The target is the phosphocarrier protein HPr from Paenibacillus: MRVHDITVPKHLNSLDLQELSRHASKFSSNVTIRYDQENSHQVEVDVKSLLGMLLMPIEEGTHITIVTKGSDEKEAIDSICDFFIN

The starting antibody Fv, numbered sequentially along each chain, is: VH: EVQLVESGGGVVQPGRSLRLSCAASGFTFSDYNMHWVRQAPGKGPEWVAVINPKDNLAHSADSVKGRFTISRDNSFNTLYLQMNSLGPEDTAVYYCARGKVSTGNAVVTLYFDFWGQGTLVTVSS VL: QSVLTQPPSVSGAPGQRVTISCTGSSSNIGARNYVHWYQQLPGRAPKLLIFDNNKRPSGVPDRFSGSKSGTSASLAITGLQTEDEAYYYCQSFDNRLDGAVFGGGTKVTVL

This is the structural model for those sequences.
């Protein structure tokens, strides 16, 4: 399992969500984003699910944890982190 | 009191189009994911589509993808479903539903805390 | 065919307990996805009865309860009353279909 913490950049719109979901779908590993909600509940979103991302959209300034789990988990986490950095 | 009122249903021939509307009241419409769910006679419900409130990103079931378009107008508290290329398999009561998201340590899921009374769409020759 | 499997009917006398099963698969209930339940009176829209496996919305009596285990879920109605005669649907999320999935419904008959 690989884990990386980031703060979401401002410009994550509907096209960004579609591209992120498509990009994550290239990997066989599970790719999830975890973040805390107001009631101290941790939310986990499957990045490969556009519906999951759409239902709980990640906003600018949100502190998130990217989690990858599987045979290509290192490549997956590096690639997903590069999406947010660039 | 939350109210969802669907309209625009009717009898149409195969290959035709219909546009459904849903008037919402009693809650802040612009804060909620909104859905269409349909129920064919004698069958269980089938989820059709969702649109989020933030940037109107939409997602739909494979069975209607490319034919149905969900949209919303937050200034008029109204949800829409444009249905094109209708076939007999689309015959159902169409419900407008307010979406809720399950929270906790589990994967994010969805459920529907309020439903309208529905509008009947019949596709027949 | 509905994605989730429910018995078509169950029945009980007033005051008795009935249970309704909901069987899914590894892509929905077995994927740790929550189960929700709806009550549909004849000619009416579905109404949320149970959410997140076992939670009741305000106004739902405590004689309705839900549980989940493995790939299956169960709705229990204790103290069965005549107004409980309705169709009951389970609902979950399916990771493969990327959407909500429902059962075919169970008619509860009060004898």
């Amino acid at each position: 399992m690989r884990v990386h913490d980031i703060t979401v950049p401002k410009h994550l719109n509907s096209l960004d969500l579609q591209e992120l979901s498509r990009h994550a779908s290239k990997f066989s590993s599970n790719v999830t984003i975890r973040y805390d909600q107001e009631n101290s509940h941790q939310v986990e979103v499957d990045v490969k699910s556009l519906l999951g991302m759409l239902l709980m959209p990640i906003e600018e300034g949100t502190h998130i944890t990217i989690v990858t789990k599987g045979s290509d988990e290192k490549e997956a986490i590096d690639s997903i982190c590069d999406f947010f950095i660039n | 009191e939350v109210q969802l009122v669907e309209s625009g249903g009717g009898v149409v021939q195969p290959g035709r189009s219909l546009r459904l509307s849903c008037a919402a009241s009693g809650f802040t419409f612009s804060d909620y994911n909104m859905h269409w769910v349909r129920q064919a006679p004698g069958k269980g419900p089938e989820w059709v589509a969702v649109i989020n409130p933030k940037d109107n990103l939409a997602h739909s079931a494979d069975s209607v993808k490319g034919r149905f378009t969900i949209s919303r107008d937050n200034s008029f508290n109204t949800l829409y479903l444009q249905m094109n290329s209708l076939g007999p398999e689309d015959t159902a009561v169409y419900y407008c539903a307010r979406g809720k998201v399950s929270t906790g340590n589990a994967v994010v899921t969805l459920y529907f805390d309020f439903w309208g009374q529905g509008t009947l769409v019949t596709v027949s020759s | 065919q509905s994605v989730l499997t429910q018995p078509p009917s169950v029945s009980g006398a007033p005051g008795q307990r009935v249970t309704i099963s909901c069987t899914g698969s590894s892509s929905n209930i077995g994927a740790r996805n929550y189960v929700h339940w709806y009550q549909q009176l004849p000619g009416r829209a579905p109404k949320l009865l149970i959410f997140d496996n076992n939670k009741r919305p305000s106004g739902v009596p405590d004689r309705f309860s839900g549980s989940k285990s493995g790939t299956s879920a169960s709705l229990a109605i204790t103290g069965l009353q005549t107004e409980d005669e309705a169709y009951y649907y389970c609902q979950s999320f399916d990771n493969r279909l990327d959407g909500a999935v429902f059962g075919g419904g169970t008619k509860v008959t009060v004898l």

All structures and outcomes here are computed predictions, untested by experiment.

## Round 1

Problem: Heavy V108 touches target V45 and M56 and shares a backbone hydrogen bond with target E44. Light D98 hydrogen-bonds to target S49. Would heavy V108->I/light D98->Y strengthen predicted binding?

Solution: No, it is predicted to weaken greatly, and no reliable pose emerges. Losing the aspartate's bond is a plausible cause, though either substitution could be responsible.

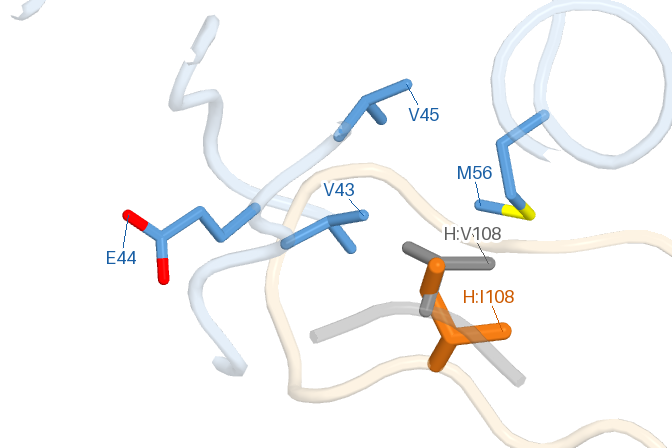
Heavy V108->I is laid onto the earlier pose, with the old side chain gray, the new one orange and target V43, E44, V45 and M56 blue. Here and below, any dashes link polar atoms that lie close in one sampled model; the text follows the consensus of the predictions, so the two can differ.

## Round 2

Problem: Heavy D55 hydrogen-bonds to the backbone of target S14, while heavy N105 grazes target Q42. Does binding get worse or better with heavy D55->S/N105->F?

Solution: Far worse, by prediction. Serine may be too short to keep the bond, but the complex is too uncertain to tell.

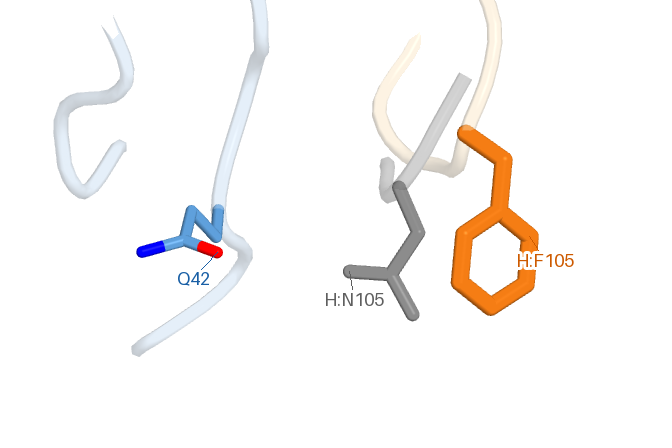
Heavy N105->F is shown with target Q42.

## Round 3

Problem: Heavy V108 still lies against target E44, V45 and M56. Would you expect heavy V108->L to destabilise the complex?

Solution: No, modelled stability stays about the same. Leucine gives up the backbone bond and meets target G52, L55 and M56, apparently an even trade. The starting design remains the incumbent.

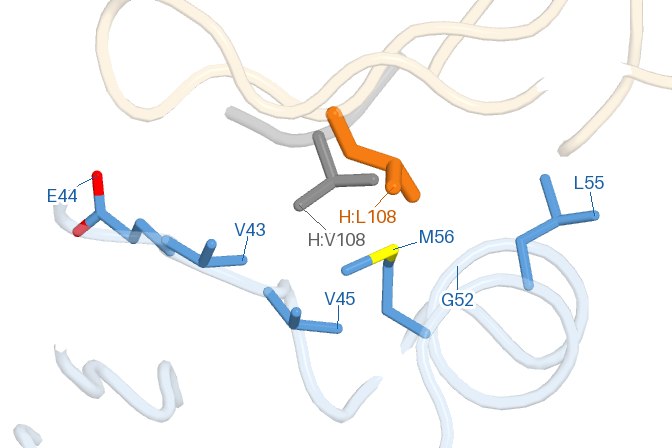
Heavy V108->L is shown with target E44, V45, G52, L55 and M56.

## Round 4

Problem: Heavy G104 brushes target H41 and Q42, heavy V108 bonds to target E44, and light G99 grazes target L51. Would heavy G104->V/heavy V108->A/light G99->K strengthen predicted binding?

Solution: Yes, it is predicted to strengthen, and this becomes the incumbent. Heavy V104 takes over the backbone bond to target E44, and heavy A106 reaches target M56. Heavy A108 has no lasting contact, and light K99 still only grazes target L51. A rearranged heavy CDR3 loop may explain the gain, but no single substitution can claim it.

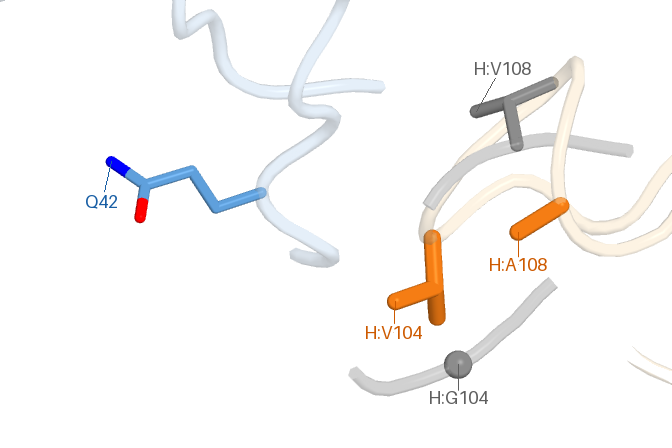
Heavy G104->V/V108->A is shown with target Q42, the old binder laid onto the new pose.

## Round 5

Problem: Heavy D55 now rests on target H11. Light D98 hydrogen-bonds to target S49 and the backbone of target L50 and L51. Is binding worse or better with heavy D55->Q/light D98->L?

Solution: Predicted binding is far worse, with no dependable pose. Aspartate suits the exposed backbone NH groups at the start of a helix, whereas leucine's side chain cannot accept their bonds. This echoes round 1, although neither round isolates light D98.

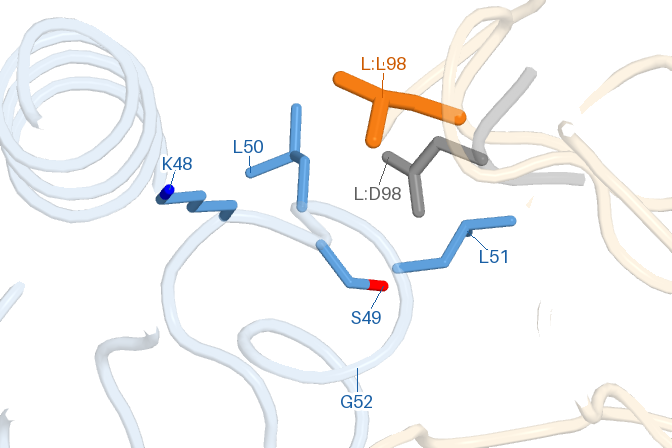
Light D98->L is shown with target K48 through G52.

## Round 6

Problem: Heavy D55 touches target H11, and heavy A108 has no steady partner. Would you expect heavy D55->Y/A108->L to destabilise the complex?

Solution: No, it is predicted to be stabilised, and both substitutions join the incumbent. Heavy Y55 spreads across target H11, P57 and E59, while heavy L108 covers target G52. Heavy N52 and T103 gain bonds to the backbone of target L54 and E44 respectively, and heavy V101 meets target M56. These gains presumably outweigh losing heavy V104's backbone bond and the contacts of heavy V50 and H59 with target L51.

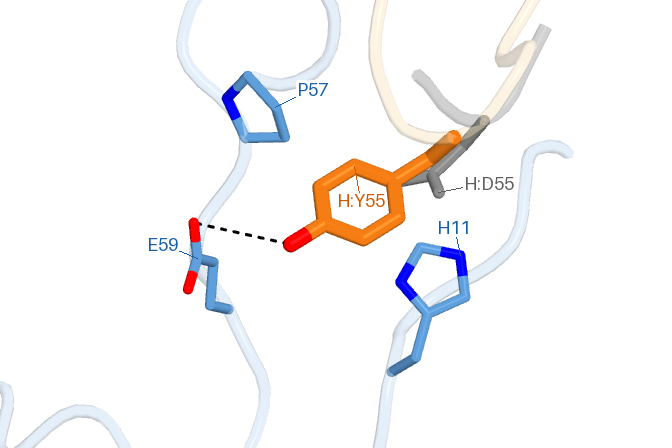
Heavy D55->Y is shown with target H11, P57 and E59.

## Round 7

Problem: Heavy L57 touches target N13, S14 and L54. Heavy L108 covers target G52, and heavy L110 meets target L55. Would heavy L57->K/L108->Y/L110->F strengthen predicted binding?

Solution: No, it is expected to weaken sharply, and the binder cannot be placed reliably. The rings may crowd the target helix, or lysine may suit its surroundings poorly; the effects cannot be separated.

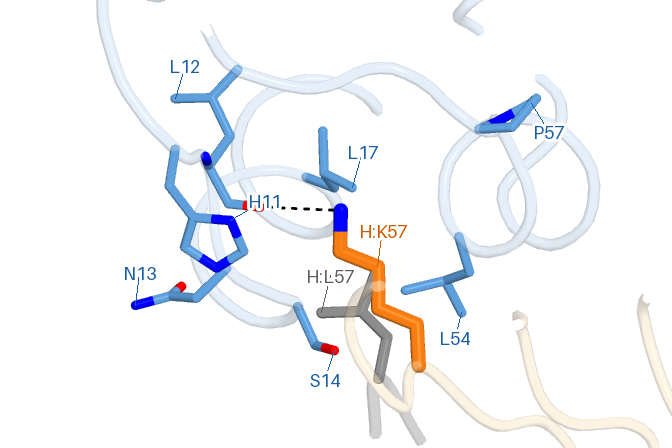
Heavy L57->K is shown with target H11, N13, S14 and L54.

## Round 8

Problem: Heavy L57, in CDR2, still lies against target N13, S14 and L54. Does binding get worse or better with heavy L57->E?

Solution: Better, by prediction, making this the incumbent. Glutamate hydrogen-bonds to target H11 while still touching target N13 and L54, and heavy N52 also settles against target L54. This partly polar patch seems to reward a carbon stem tipped with a hydrogen-bond acceptor.

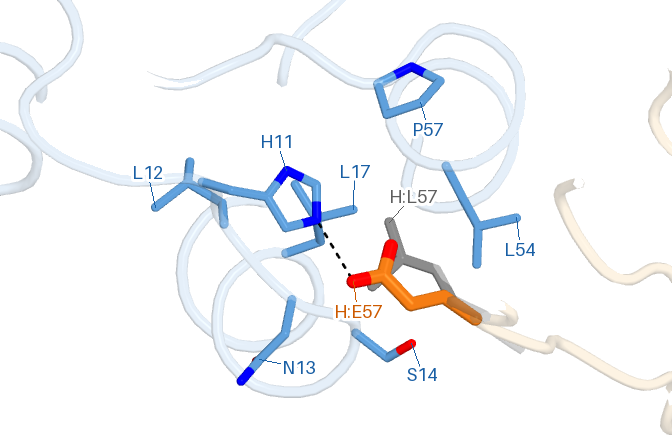
Heavy L57->E is shown with target H11, N13, S14 and L54.

## Round 9

Problem: Heavy N33 and N52 hydrogen-bond to the backbone of target L55 and L54 respectively. Would you expect heavy N33->F/N52->S to destabilise the complex?

Solution: Yes, modelled stability falls. Heavy F33 touches target L54, L55 and P57, heavy S52 has no lasting contact, and heavy Y55 and E57 shift partners. The added nonpolar contact probably fails to repay the two lost bonds.

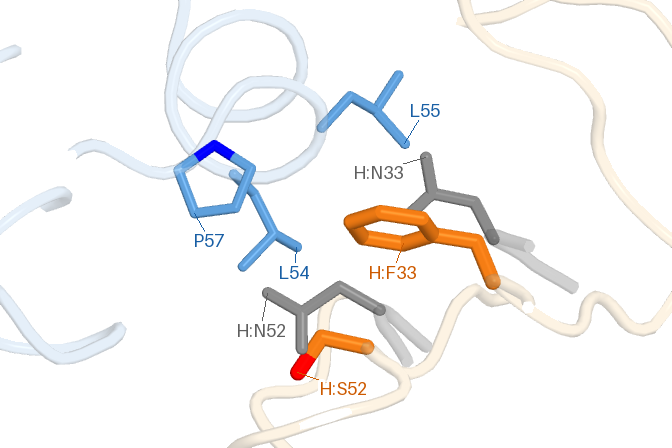
Heavy N33->F/N52->S is shown with target L54, L55 and P57.

## Round 10

Problem: Heavy N52 bonds to target L54, and heavy A106 rests on target E44. Is binding worse or better with heavy N52->S/A106->R?

Solution: Predicted binding is worse. Serine only brushes target L54, and heavy E57 loses its bond to target H11. Arginine still touches target E44 but brings positive charge near target R34. Lost bonds and repulsion may both contribute.

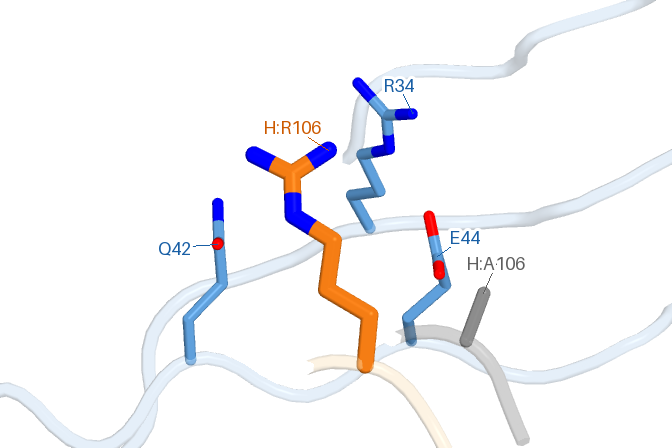
Heavy A106->R is shown with target R34, Q42 and E44.

## Round 11

Problem: Heavy N33 bonds to target L55, and heavy A106 touches the acidic target E44. Would heavy N33->F/A106->R strengthen predicted binding?

Solution: No, it is predicted to weaken instead. Arginine forms a salt bridge with target E44 but remains near target R34. Phenylalanine meets target L54 and L55, while the bonds from heavy positions 33 and 52 disappear. The salt bridge apparently cannot cover these costs.

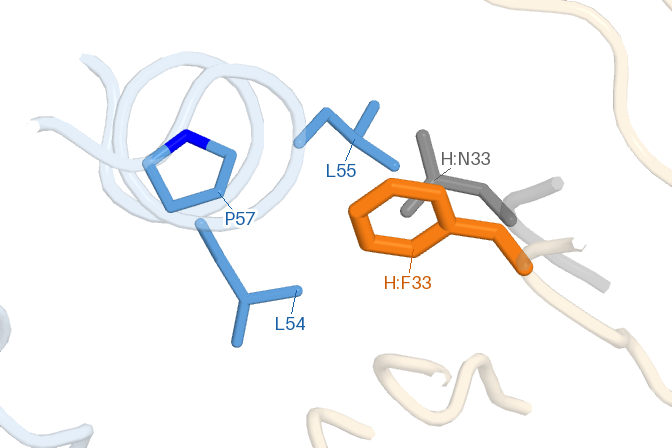
Heavy N33->F is shown with target L54, L55 and P57.

## Round 12

Problem: Heavy A106 touches target E44, while heavy V107 has no regular target partner. Would you expect heavy A106->R/V107->K to destabilise the complex?

Solution: Yes, computed stability drops. Lysine finds no steady partner either, and arginine lies on target E44, again near target R34. Repulsion fits all three arginine variants, although that substitution is never tested alone.

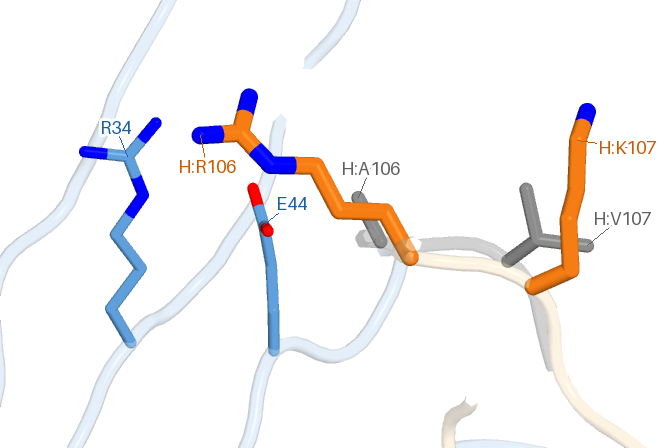
Heavy A106->R/V107->K is shown with target R34 and E44.

## Round 13

Problem: Heavy N33, in CDR1, touches target L55 and bonds to its backbone. Does binding get worse or better with heavy N33->F alone?

Solution: Far worse, by prediction. The ring reaches target L54, L55 and P57 but cannot supply the bond, and heavy N52 loses its hold on target L54. One bulky residue thus seems to undo two anchors, despite a new bond from heavy Y55 to target E59. The contacts do not clearly explain why rounds 9 and 11 suffer less.

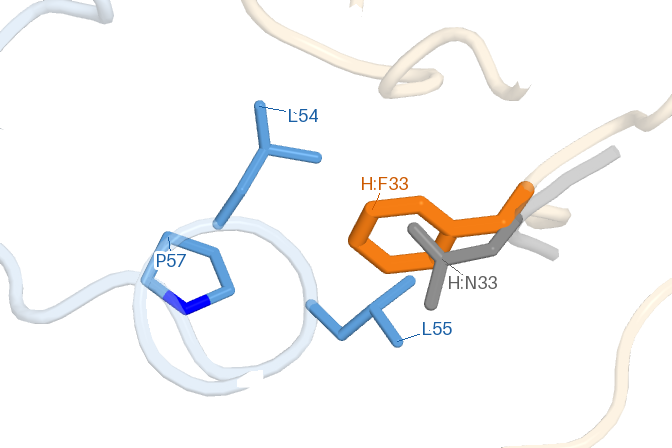
Heavy N33->F is shown with target L54, L55 and P57.

## Round 14

Problem: Heavy L110, in CDR3, sits against target L55. Would heavy L110->W strengthen predicted binding?

Solution: No, it is predicted to weaken greatly, leaving no trustworthy pose. Tryptophan is probably too large for this spot, a reading consistent with the phenylalanine variant in round 7.

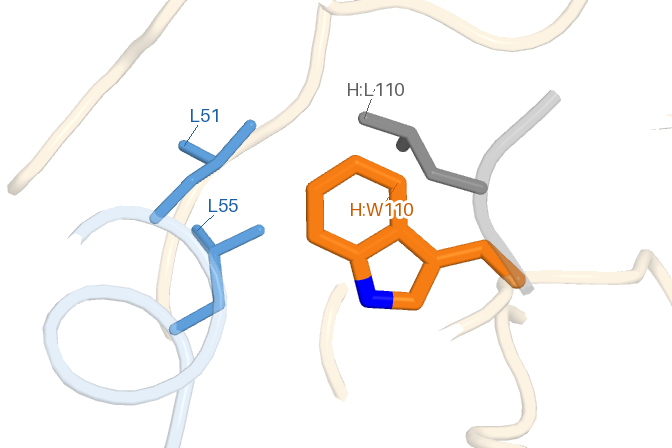
Heavy L110->W is shown with target L51 and L55.

## Round 15

Problem: Heavy H59, in CDR2, touches target L50. Would you expect heavy H59->I to destabilise the complex?

Solution: No, modelled stability stays about the same, and the incumbent stands. Isoleucine meets target L50, L51 and L54, and heavy V50 reaches target L55. Why these extra contacts bring no gain is unclear.

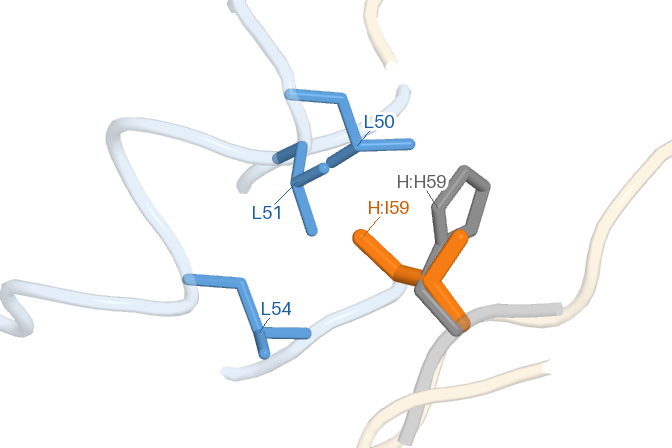
Heavy H59->I is shown with target L50, L51 and L54.

## What the predictions favour

The best design, from round 8, carries heavy D55->Y/L57->E/G104->V/V108->L and light G99->K. It is predicted to bind far better than the start, with moderate confidence in its interface.

Its sequence is: VH: EVQLVESGGGVVQPGRSLRLSCAASGFTFSDYNMHWVRQAPGKGPEWVAVINPKYNEAHSADSVKGRFTISRDNSFNTLYLQMNSLGPEDTAVYYCARGKVSTVNAVLTLYFDFWGQGTLVTVSS VL: QSVLTQPPSVSGAPGQRVTISCTGSSSNIGARNYVHWYQQLPGRAPKLLIFDNNKRPSGVPDRFSGSKSGTSASLAITGLQTEDEAYYYCQSFDNRLDKAVFGGGTKVTVL

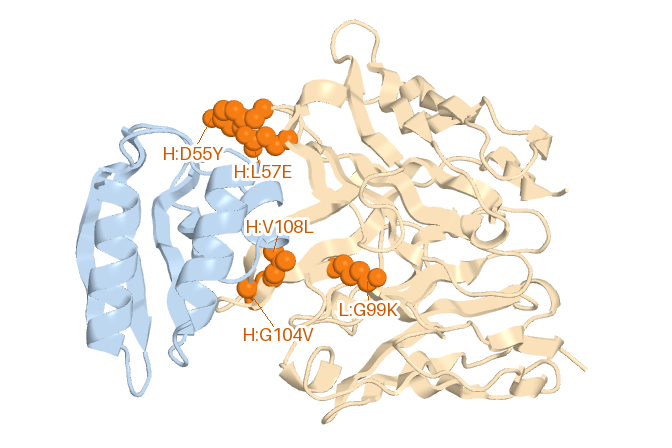
The final complex shows the target in pale blue, the binder in pale orange and the substituted side chains as orange spheres.

The predictions favour nonpolar cover for the target's leucine-rich helix: heavy W47, heavy V50 and light F93 on target L51, and heavy V101 and L110 on target L55. Small polar side chains hold the backbone at both ends of that helix, with light D98 at target L50 and L51, and heavy N52 and N33 at target L54 and L55.

Around this core, they favour glutamate at heavy 57 to engage target H11, and a hydrogen bond from heavy CDR3 to the backbone of target E44. Tyrosine at heavy 55 and leucine at heavy 108 are supported as a pair, while heavy 59 tolerates histidine or isoleucine.

They disfavour aromatic bulk at heavy 33 and 110. On the less direct evidence of combined substitutions, they also disfavour replacing light D98, shortening heavy N52, and putting positive charge at heavy 106 beside target R34.